# Minibinder designs against ribosomal protein bS20

The target is the bacterial small ribosomal subunit protein bS20.

Target sequence: MATHKSAIKRHKQSLKRRLSNQMRRTRIKTLTKELIIAVDAGDRATAEKTLKEAVPVIQKAASAGTIHRNSAGRKVSRLTRKFNSLPSGQ

Starting binder: SREEEIIEIRGEIRYLKNLILQTEENMSKSMEDLREVMREEREAEDGEKKEALRKLRKDFKKLLAKLRRAVEDLKEELEEAKEELEELQ

Co-folded model of the target and the binder:
């Protein structure tokens, strides 16, 4: 029936959207942990690389509606501040 | 400064609380979808429809497991942030 095919399509679309949102959240968490570990280890090269990867991921999550825009801004600011806590030697 | 750290941790706590609420809402909506898919699977007469719904049931169950783990992890992070704030105060 055309009606039951429409319902299945809506379920598939809903599932895809929710999985994509969760994958974005998981990646933000992973990059945050990697940054903290690198900063705590004094590994500036890894910390800088990780921050550069994390910022666009967080910004895309906001534009995709995965997180609120204001929350994304605060998260980027907090991660940048964590990176800048590394000793001079930049 | 200590005051800037307190402000930052309070912001992180608010971020985590909001994310937990959003994730719990997604869990509730996904549970509604799962219940509907399971009902439709039981009612389906066509084998092709029934197989498509069975796959959806399995995938929604996997999504719910991911969401449950995410909430647990977020709640642990929230408690750690609260403990850190308490130590500064």
């Amino acid at each position: 029936m055309a009606t039951h095919k429409s319902a299945i399509k809506r379920h598939k679309q809903s599932l895809k959207r929710r999985l994509s949102n969760q994958m974005r959240r998981t990646r933000i968490k992973t990059l945050t942990k990697e940054l903290i570990i690198a900063v705590d280890a004094g590994d500036r090269a890894t910390a800088e690389k990780t921050l550069k990867e994390a910022v666009p991921v967080i910004q895309k999550a906001a534009s995709a509606g995965t997180i609120h825009r204001n929350s994304a801004g605060r998260k980027v600011s907090r991660l940048t501040r964590k990176f800048n806590s590394l000793p001079s030697g930049q | 400064s200590r005051e800037e750290e307190i402000i930052e941790i309070r912001g992180e706590i608010r971020y985590l609380k909001n994310l937990i609420l959003q994730t719990e809402e997604n869990m509730s909506k996904s549970m509604e979808d799962l219940r509907e898919v399971m009902r439709e699977e039981r009612e389906a007469e066509d084998g092709e429809k029934k197989e498509a719904l069975r796959k959806l049931r399995k995938d929604f169950k996997k999504l719910l497991a991911k969401l449950r783990r995410a909430v647990e992890d977020l709640k642990e992070e929230l408690e750690e942030a609260k403990e850190e704030l308490e130590e500064l105060q």

All structures here are computed models, and every effect on binding is a prediction rather than a measurement.

## Design 1: I7V, K49L, L74D

With I7V, K49L and L74D, the binder is predicted to hold the target more firmly. Binder L49 keeps the lysine's contact with target H4 and adds I8, a natural partner for leucine. D74 takes over from binder D73 in a salt bridge to target K29, and binder T23 gains a hydrogen bond to target R25. Position 7 makes no lasting contact either way. This design becomes the running best.

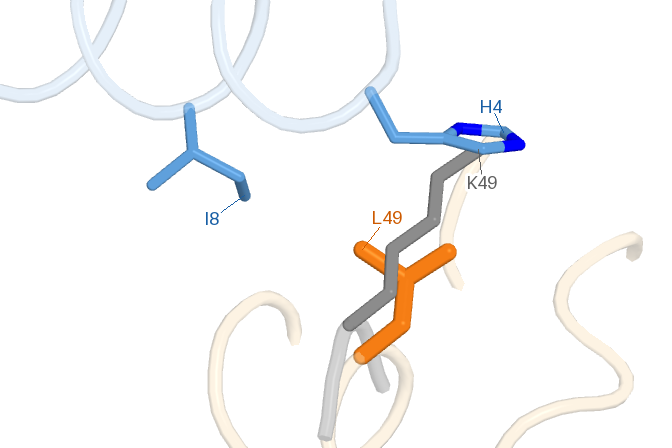
K49L beside target H4 and I8, with the old side chain gray, the new one orange and target residues blue. Only one of the repeated predictions is pictured each time, with dashes for its possible hydrogen bonds; the discussion ignores those that don't recur across predictions.

## Design 2: E12D, L19K, N26Q, L49I

Next come E12D, L19K, N26Q and L49I, and the resulting binder is predicted to be about as tight as the running best. The shorter D12 keeps the salt bridge to target R78 but loses K75. Binder K19 and I49 pack where the leucines did, and Q26, like the asparagine, only grazes the target. Binder T23 loses its hydrogen bond. Design 1 stays.

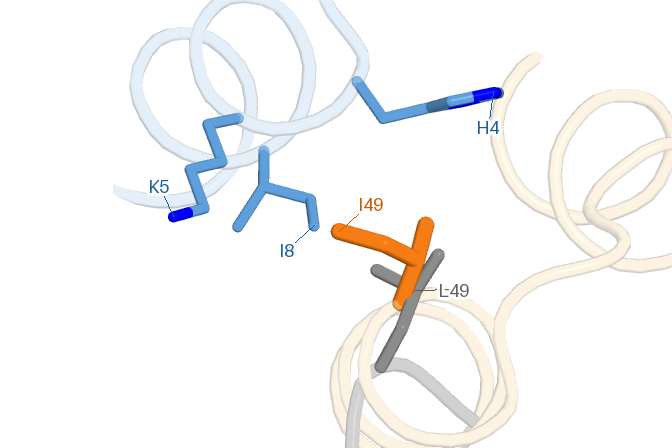
L49I with target H4, K5 and I8.

## Design 3: T23L, L63W, D74T

The predicted effect of T23L, L63W and D74T on binding is strongly negative. No reliable complex emerges, so explanations are tentative. The mutations remove the groups that bonded to target R25 and K29, and tryptophan may be too bulky where binder L63 lay against target L15, R18 and L19. None is kept.

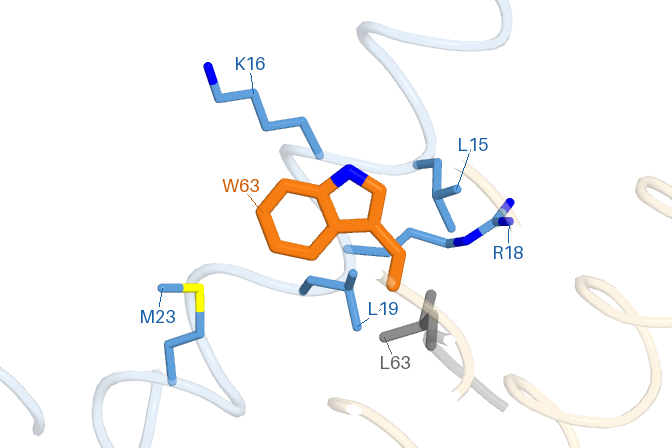
L63W with target L15, R18 and L19.

## Design 4: G11D, A52E, F60Y

The verdict on G11D, A52E and F60Y is improved predicted binding. Where glycine and alanine hardly reached the target, D11 pairs with target R74, and E52 pairs with K12 while resting on I8. Binder Y60 keeps the ring's packing on target H11 and L15 and adds a hydrogen bond to H11.

Binder E36 and E40 lose H11, while D33 trades its bond to target S14 for packing on H11. Acids plausibly suit this basic target, though no mutation is tested alone. All three enter the running best.

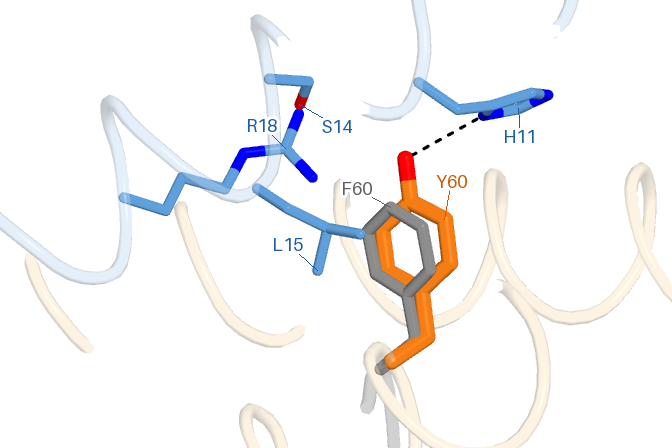
F60Y with target H11, S14, L15 and R18.

## Design 5: A44V, K66L, E84I

With A44V, K66L and E84I, the modelled binder holds the target less firmly. V44, in the binder's loop, reaches target H4 as binder L49 loses it. L66 lies on target Q22 instead of L19, which binder L63 picks up. Position 84 stays out of contact. These exchanges do not clearly explain the decline, and design 4 stands.

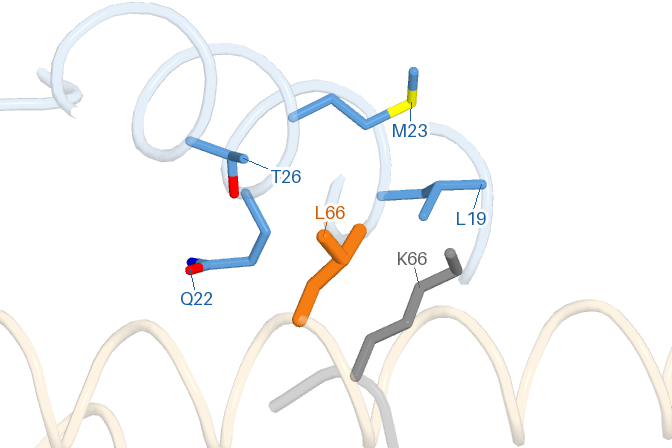
K66L with target L19 and Q22.

## Design 6: L53F, D73E, E77L

Under evaluation are L53F, D73E and E77L, which give a tighter predicted binder than the running best. F53 puts a larger hydrophobic surface on target I8, although binder L49 loses that contact. The longer E73 forms a salt bridge with target K29, which the aspartate only brushed. L77 gives up its predecessor's bridge and packs against that lysine. The charge pairing thus moves along the binder's second helix, and all three mutations are carried forward.

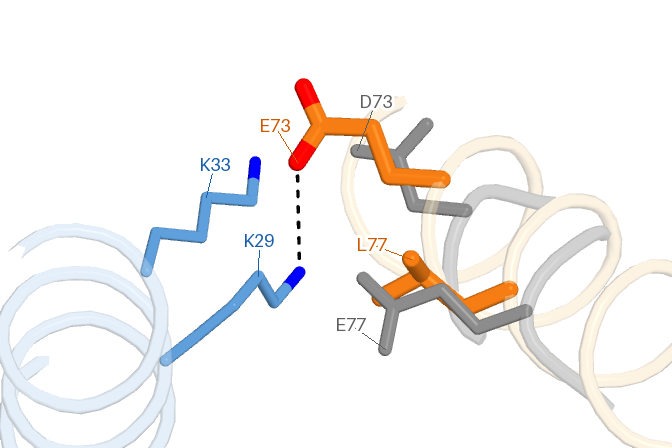
E77L and D73E with target K29 and K33.

## Design 7: E36W, F53M, E73K

The computed effect of E36W, F53M and E73K on binding is negative. W36 packs on target A7 and H11 but loses the glutamate's salt bridge to R10. K73 loses target K29, as expected of like charges, while M53 still covers I8.

Binder N26 gains contact with target R18 and Y60 with the H11 backbone, but binder V37, L49 and L56 each lose packing. The lost charge pairs probably contribute. Design 6 remains the running best.

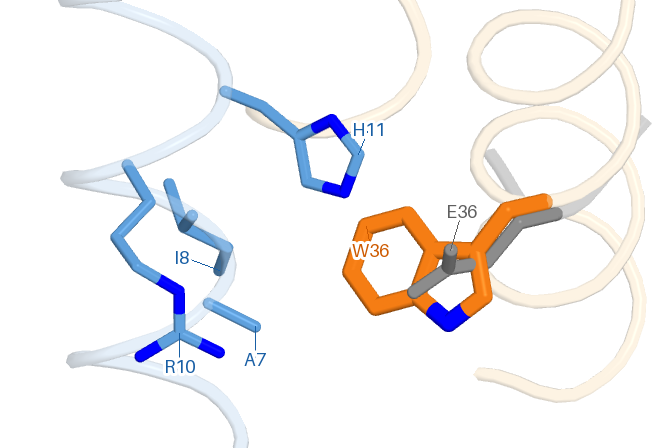
E36W with target A7, R10 and H11.

## Design 8: K29F, E36Y, L56Y, L63D

The verdict on K29F, E36Y, L56Y and L63D is greatly reduced predicted binding. The model finds no convincing placement. Binder K29 had little contact, but E36 paired with target R10, L56 covered I8, H11 and K12, and L63 covered L15 and R18. Tyrosine may crowd position 56, and aspartate would put charge against target L15. The set is dropped.

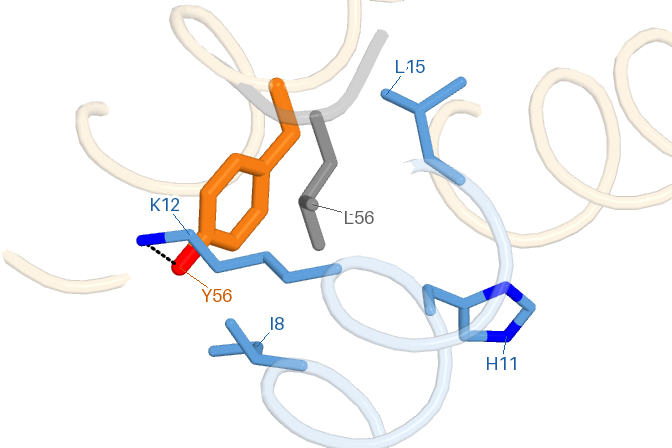
L56Y with target I8, H11, K12 and L15.

## Design 9: E8S, N26E, D59S, E84I

With E8S, N26E, D59S and E84I, the binder is expected to hold the target more firmly. E26 turns a glancing contact into a salt bridge with target R25 and a hydrogen bond to N21, while binder Q22 lets go of R25. S59 stays on target L15 without placing a charge beside it.

S8 gives up the bridge to target R81 and most contact with R78, and I84 remains out of contact. E26 is a plausible, though unisolated, source of the gain. This design becomes the running best.

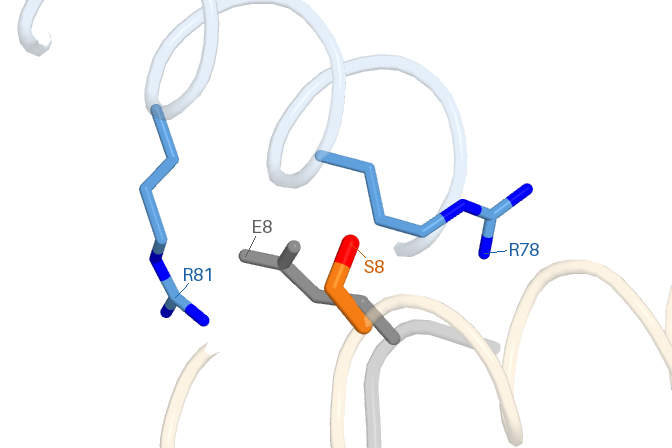
E8S with target R78 and R81.

## Design 10: S30E, E40H, L77Q

Here the mutations are S30E, E40H and L77Q, and the result is a looser predicted binder than the running best. E30 replaces serine's hydrogen bond to target R18 with a salt bridge. H40, unlike the glutamate, bonds to target H4 and packs on A7. Q77 leaves the edge of target K29 to bond with S71 and R74.

Binder F53 and L56 also gain packing, though E26 loses target N21. The mostly richer contacts do not explain the outcome. Design 9 stays.

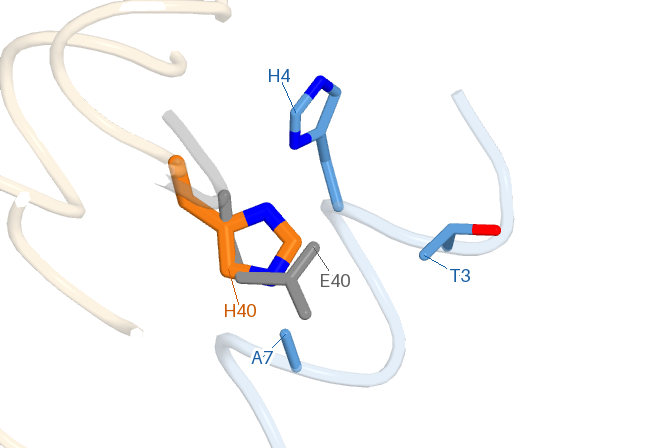
E40H with target H4 and A7.

## Design 11: R39N, Y60R, E73R

The predicted effect of R39N, Y60R and E73R on binding is severely negative. There is no trustworthy complex to inspect. Binder R39 had no lasting contact, so the likelier causes are losing the ring on target H11 and L15 and reversing the charge facing target K29. Added arginines may also be repelled by this basic surface. None is retained.

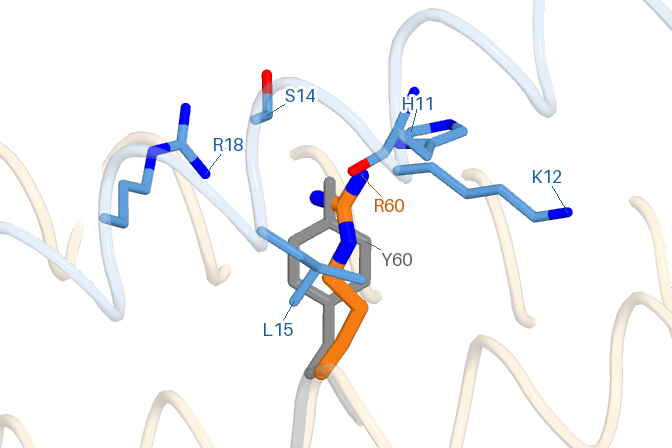
Y60R, laid onto the earlier design's pose, with target H11, L15 and R18.

## Design 12: E4D, E26A, V37A, Y60L

The verdict on E4D, E26A, V37A and Y60L is much weaker predicted binding. Every side chain shrinks. A26 loses target N21 and R25, A37 loses H11, and L60 loses H11 and scarcely reaches L15. D4 gives up only a marginal contact with target R81. Binder E36 and L56 also lose target R10 and I8, respectively. Uncovering H11 probably matters, and design 9 stands.

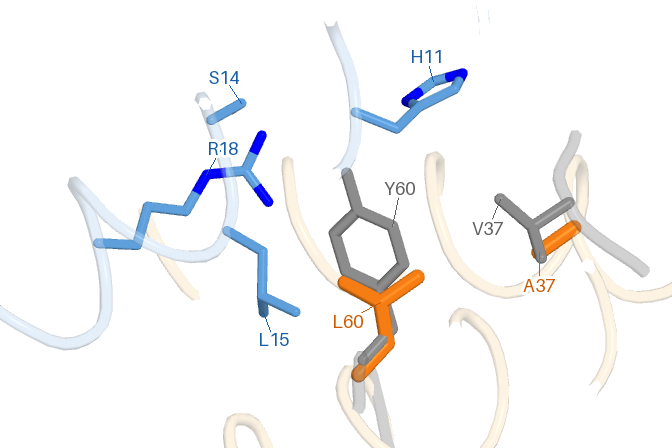
Y60L and V37A with target H11 and L15.

## Design 13: E26Q, L49D, L77W

With E26Q, L49D and L77W, the modelled binder holds the target far less firmly. Neutral Q26 loses target N21 and R25. D49 keeps target H4 and adds I8 and a salt bridge to K5, while W77 moves from near K29 onto I67 and S71.

The binder shifts, and its E12 trades bridges to target K75 and R78 for contacts with H68 and S71. The new contacts apparently cannot make up for those lost. The set is discarded.

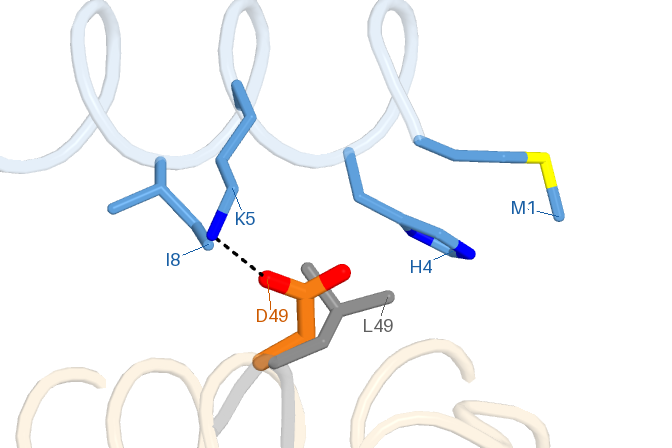
L49D, with the old binder laid onto the new pose, beside target H4, K5 and I8.

## Design 14: E26Q, S30Q, D74A

This design tests E26Q, S30Q and D74A, and is predicted to be a far looser binder than the running best. Its placement is unresolved. The mutations remove the acids that paired with target R25 and K29, along with the serine bonded to R18. Glutamine at 26 was tolerated in design 2, but there it replaced no salt bridge. Design 9 stays.

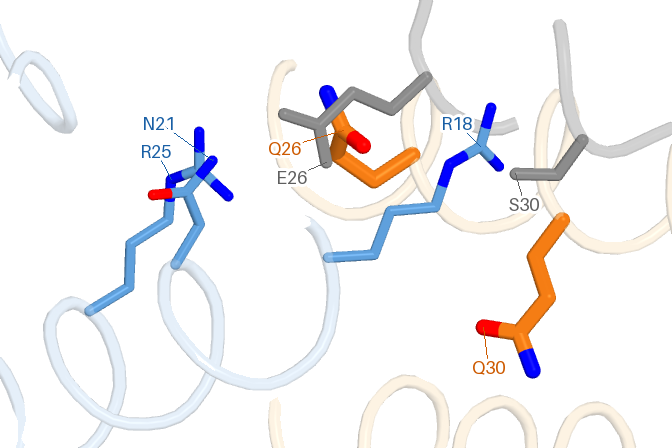
E26Q and S30Q with target R18, N21 and R25.

## Design 15: E12I, E26H, L56D, L77F

The computed effect of E12I, E26H, L56D and L77F on binding is strongly negative. No dependable pose results. I12 cannot reproduce the salt bridges to target K75 and R78, nor H26 the one to R25. D56 puts charge where leucine covered target I8 and H11, and F77 enlarges a marginal contact residue. Any could contribute, and none is kept.

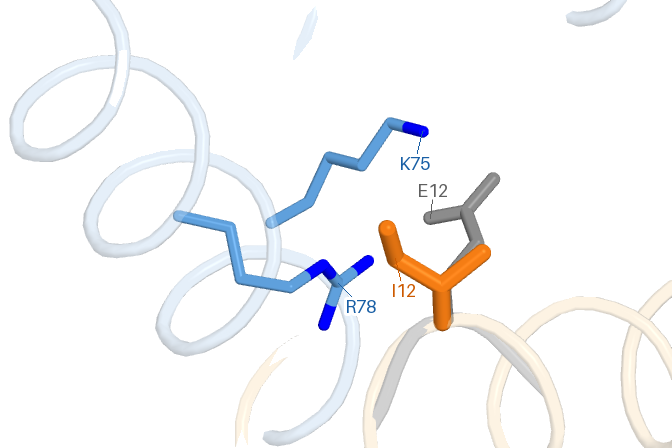
E12I, laid onto the earlier design's pose, with target K75 and R78.

## Design 16: Y15F, K29I, D33N

The verdict on Y15F, K29I and D33N is roughly unchanged predicted binding. The binder nevertheless sits differently. F15 leaves target K75 for T32, K33 and I36. N33 packs on target L15 instead of H11, and holds R18 by a hydrogen bond instead of a salt bridge. Binder I29 grazes target Q22 rather than R18. The tie therefore says little about these mutations in the original pose. Design 9 stays.

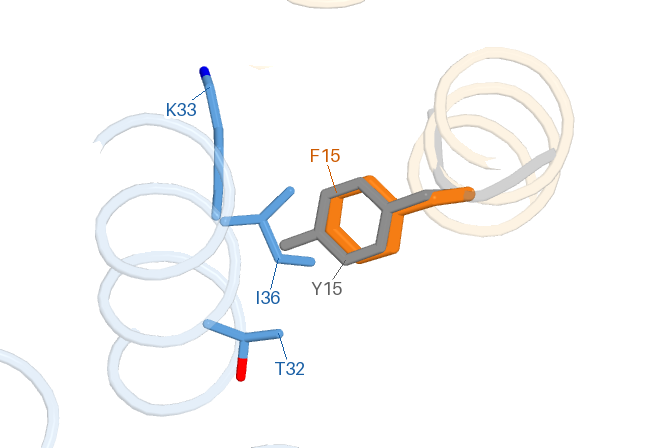
Y15F, with the old binder laid onto the new pose, beside target T32, K33 and I36.

## Design 17: Y15F, L49I, E73V

With Y15F, L49I and E73V, the binder is predicted to hold the target less firmly. F15 and I49 preserve packing on target K75 and H4, and binder S8 and F53 gain contacts with target R78 and H4. V73 loses the salt bridge to target K29. That is the likeliest cause, since the other mutations each appeared in a roughly neutral design. The running best is unchanged.

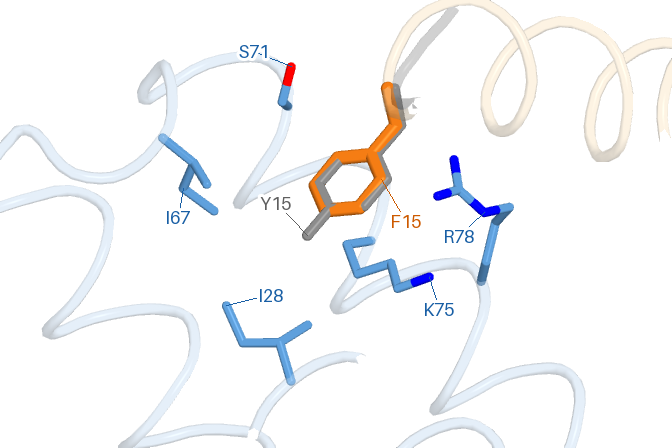
Y15F with target S71, K75 and R78.

## Design 18: E36Y, F53Y, K66E

Under evaluation are E36Y, F53Y and K66E, giving a far looser predicted binder than the running best. Y36 exchanges the bridge to target R10 for packing on H11, Y53 nearly loses I8, and E66 leaves L19 to skim M23 and T26. The binder shifts, and its E12 loses target K75 and R78. Even on a basic target, an added acid evidently guarantees nothing. The set is dropped.

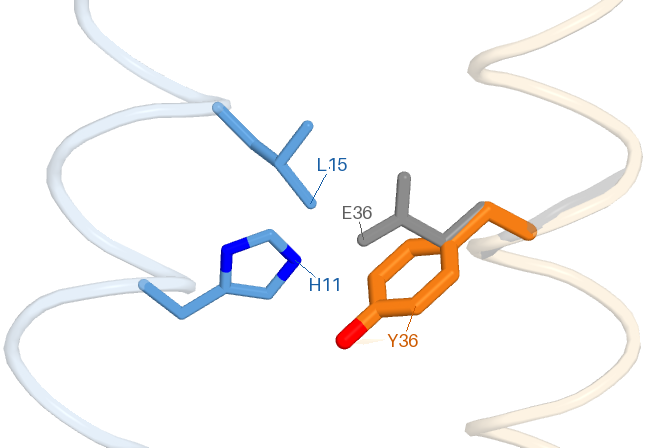
E36Y, with the old binder laid onto the new pose, beside target H11 and L15.

## The best design

Design 9 is the overall best, combining the mutations of designs 1, 4, 6 and 9. Its predicted binding is far better than the start's, and its interface is modelled with confidence.

Final sequence: SREEEIVSIRDEIRYLKNLILQTEEEMSKSMEDLREVMREEREAEDGELKEEFRKLRKSYKKLLAKLRRAVEEDKELLEEAKEILEELQ

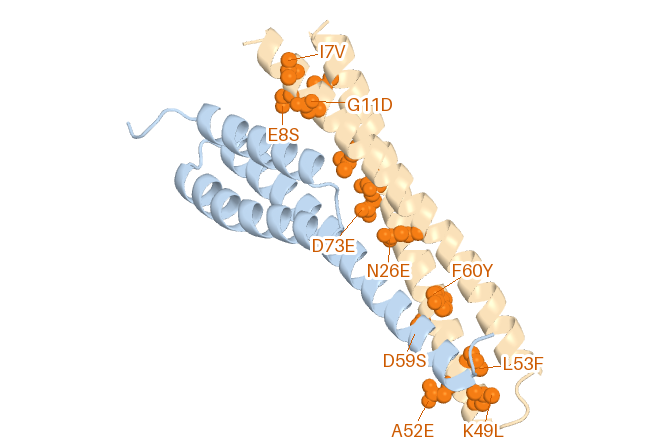
The final complex, with the target pale blue, the binder pale orange and side chains that differ from the start as orange spheres.

## What the target wants

Because mutations always came in groups, these preferences are inferences. The predictions favor acids placed within reach of particular target charges: binder E12 for target K75 and R78, E26 for R25, D33 for R18, E36 for R10, E52 for K12, and E73 and D74 for K29. Aspartate appears tolerable at binder position 12. Every design that replaces E26, E36, E73 or D74 fares worse.

They also favor close packing along the target's first helix. Binder L49 covers target H4, F53 and L56 cover I8, V37 meets H11, and L63 covers L15 and R18. Binder position 60 suits an aromatic ring, with tyrosine both packing on and bonding to target H11. Small, polar S30 bonds to target R18, while binder Y15, K66 and L67 rest on target K75, L19 and Q22.

The predictions disfavor positive charge at binder 60 or 73, aromatics at 36, bulky rings or aspartate at 56 and 63, and shrinking 37 and 60 together. Extra contacts alone do not ensure better predicted binding, particularly when the binder shifts and E12 loses its partners.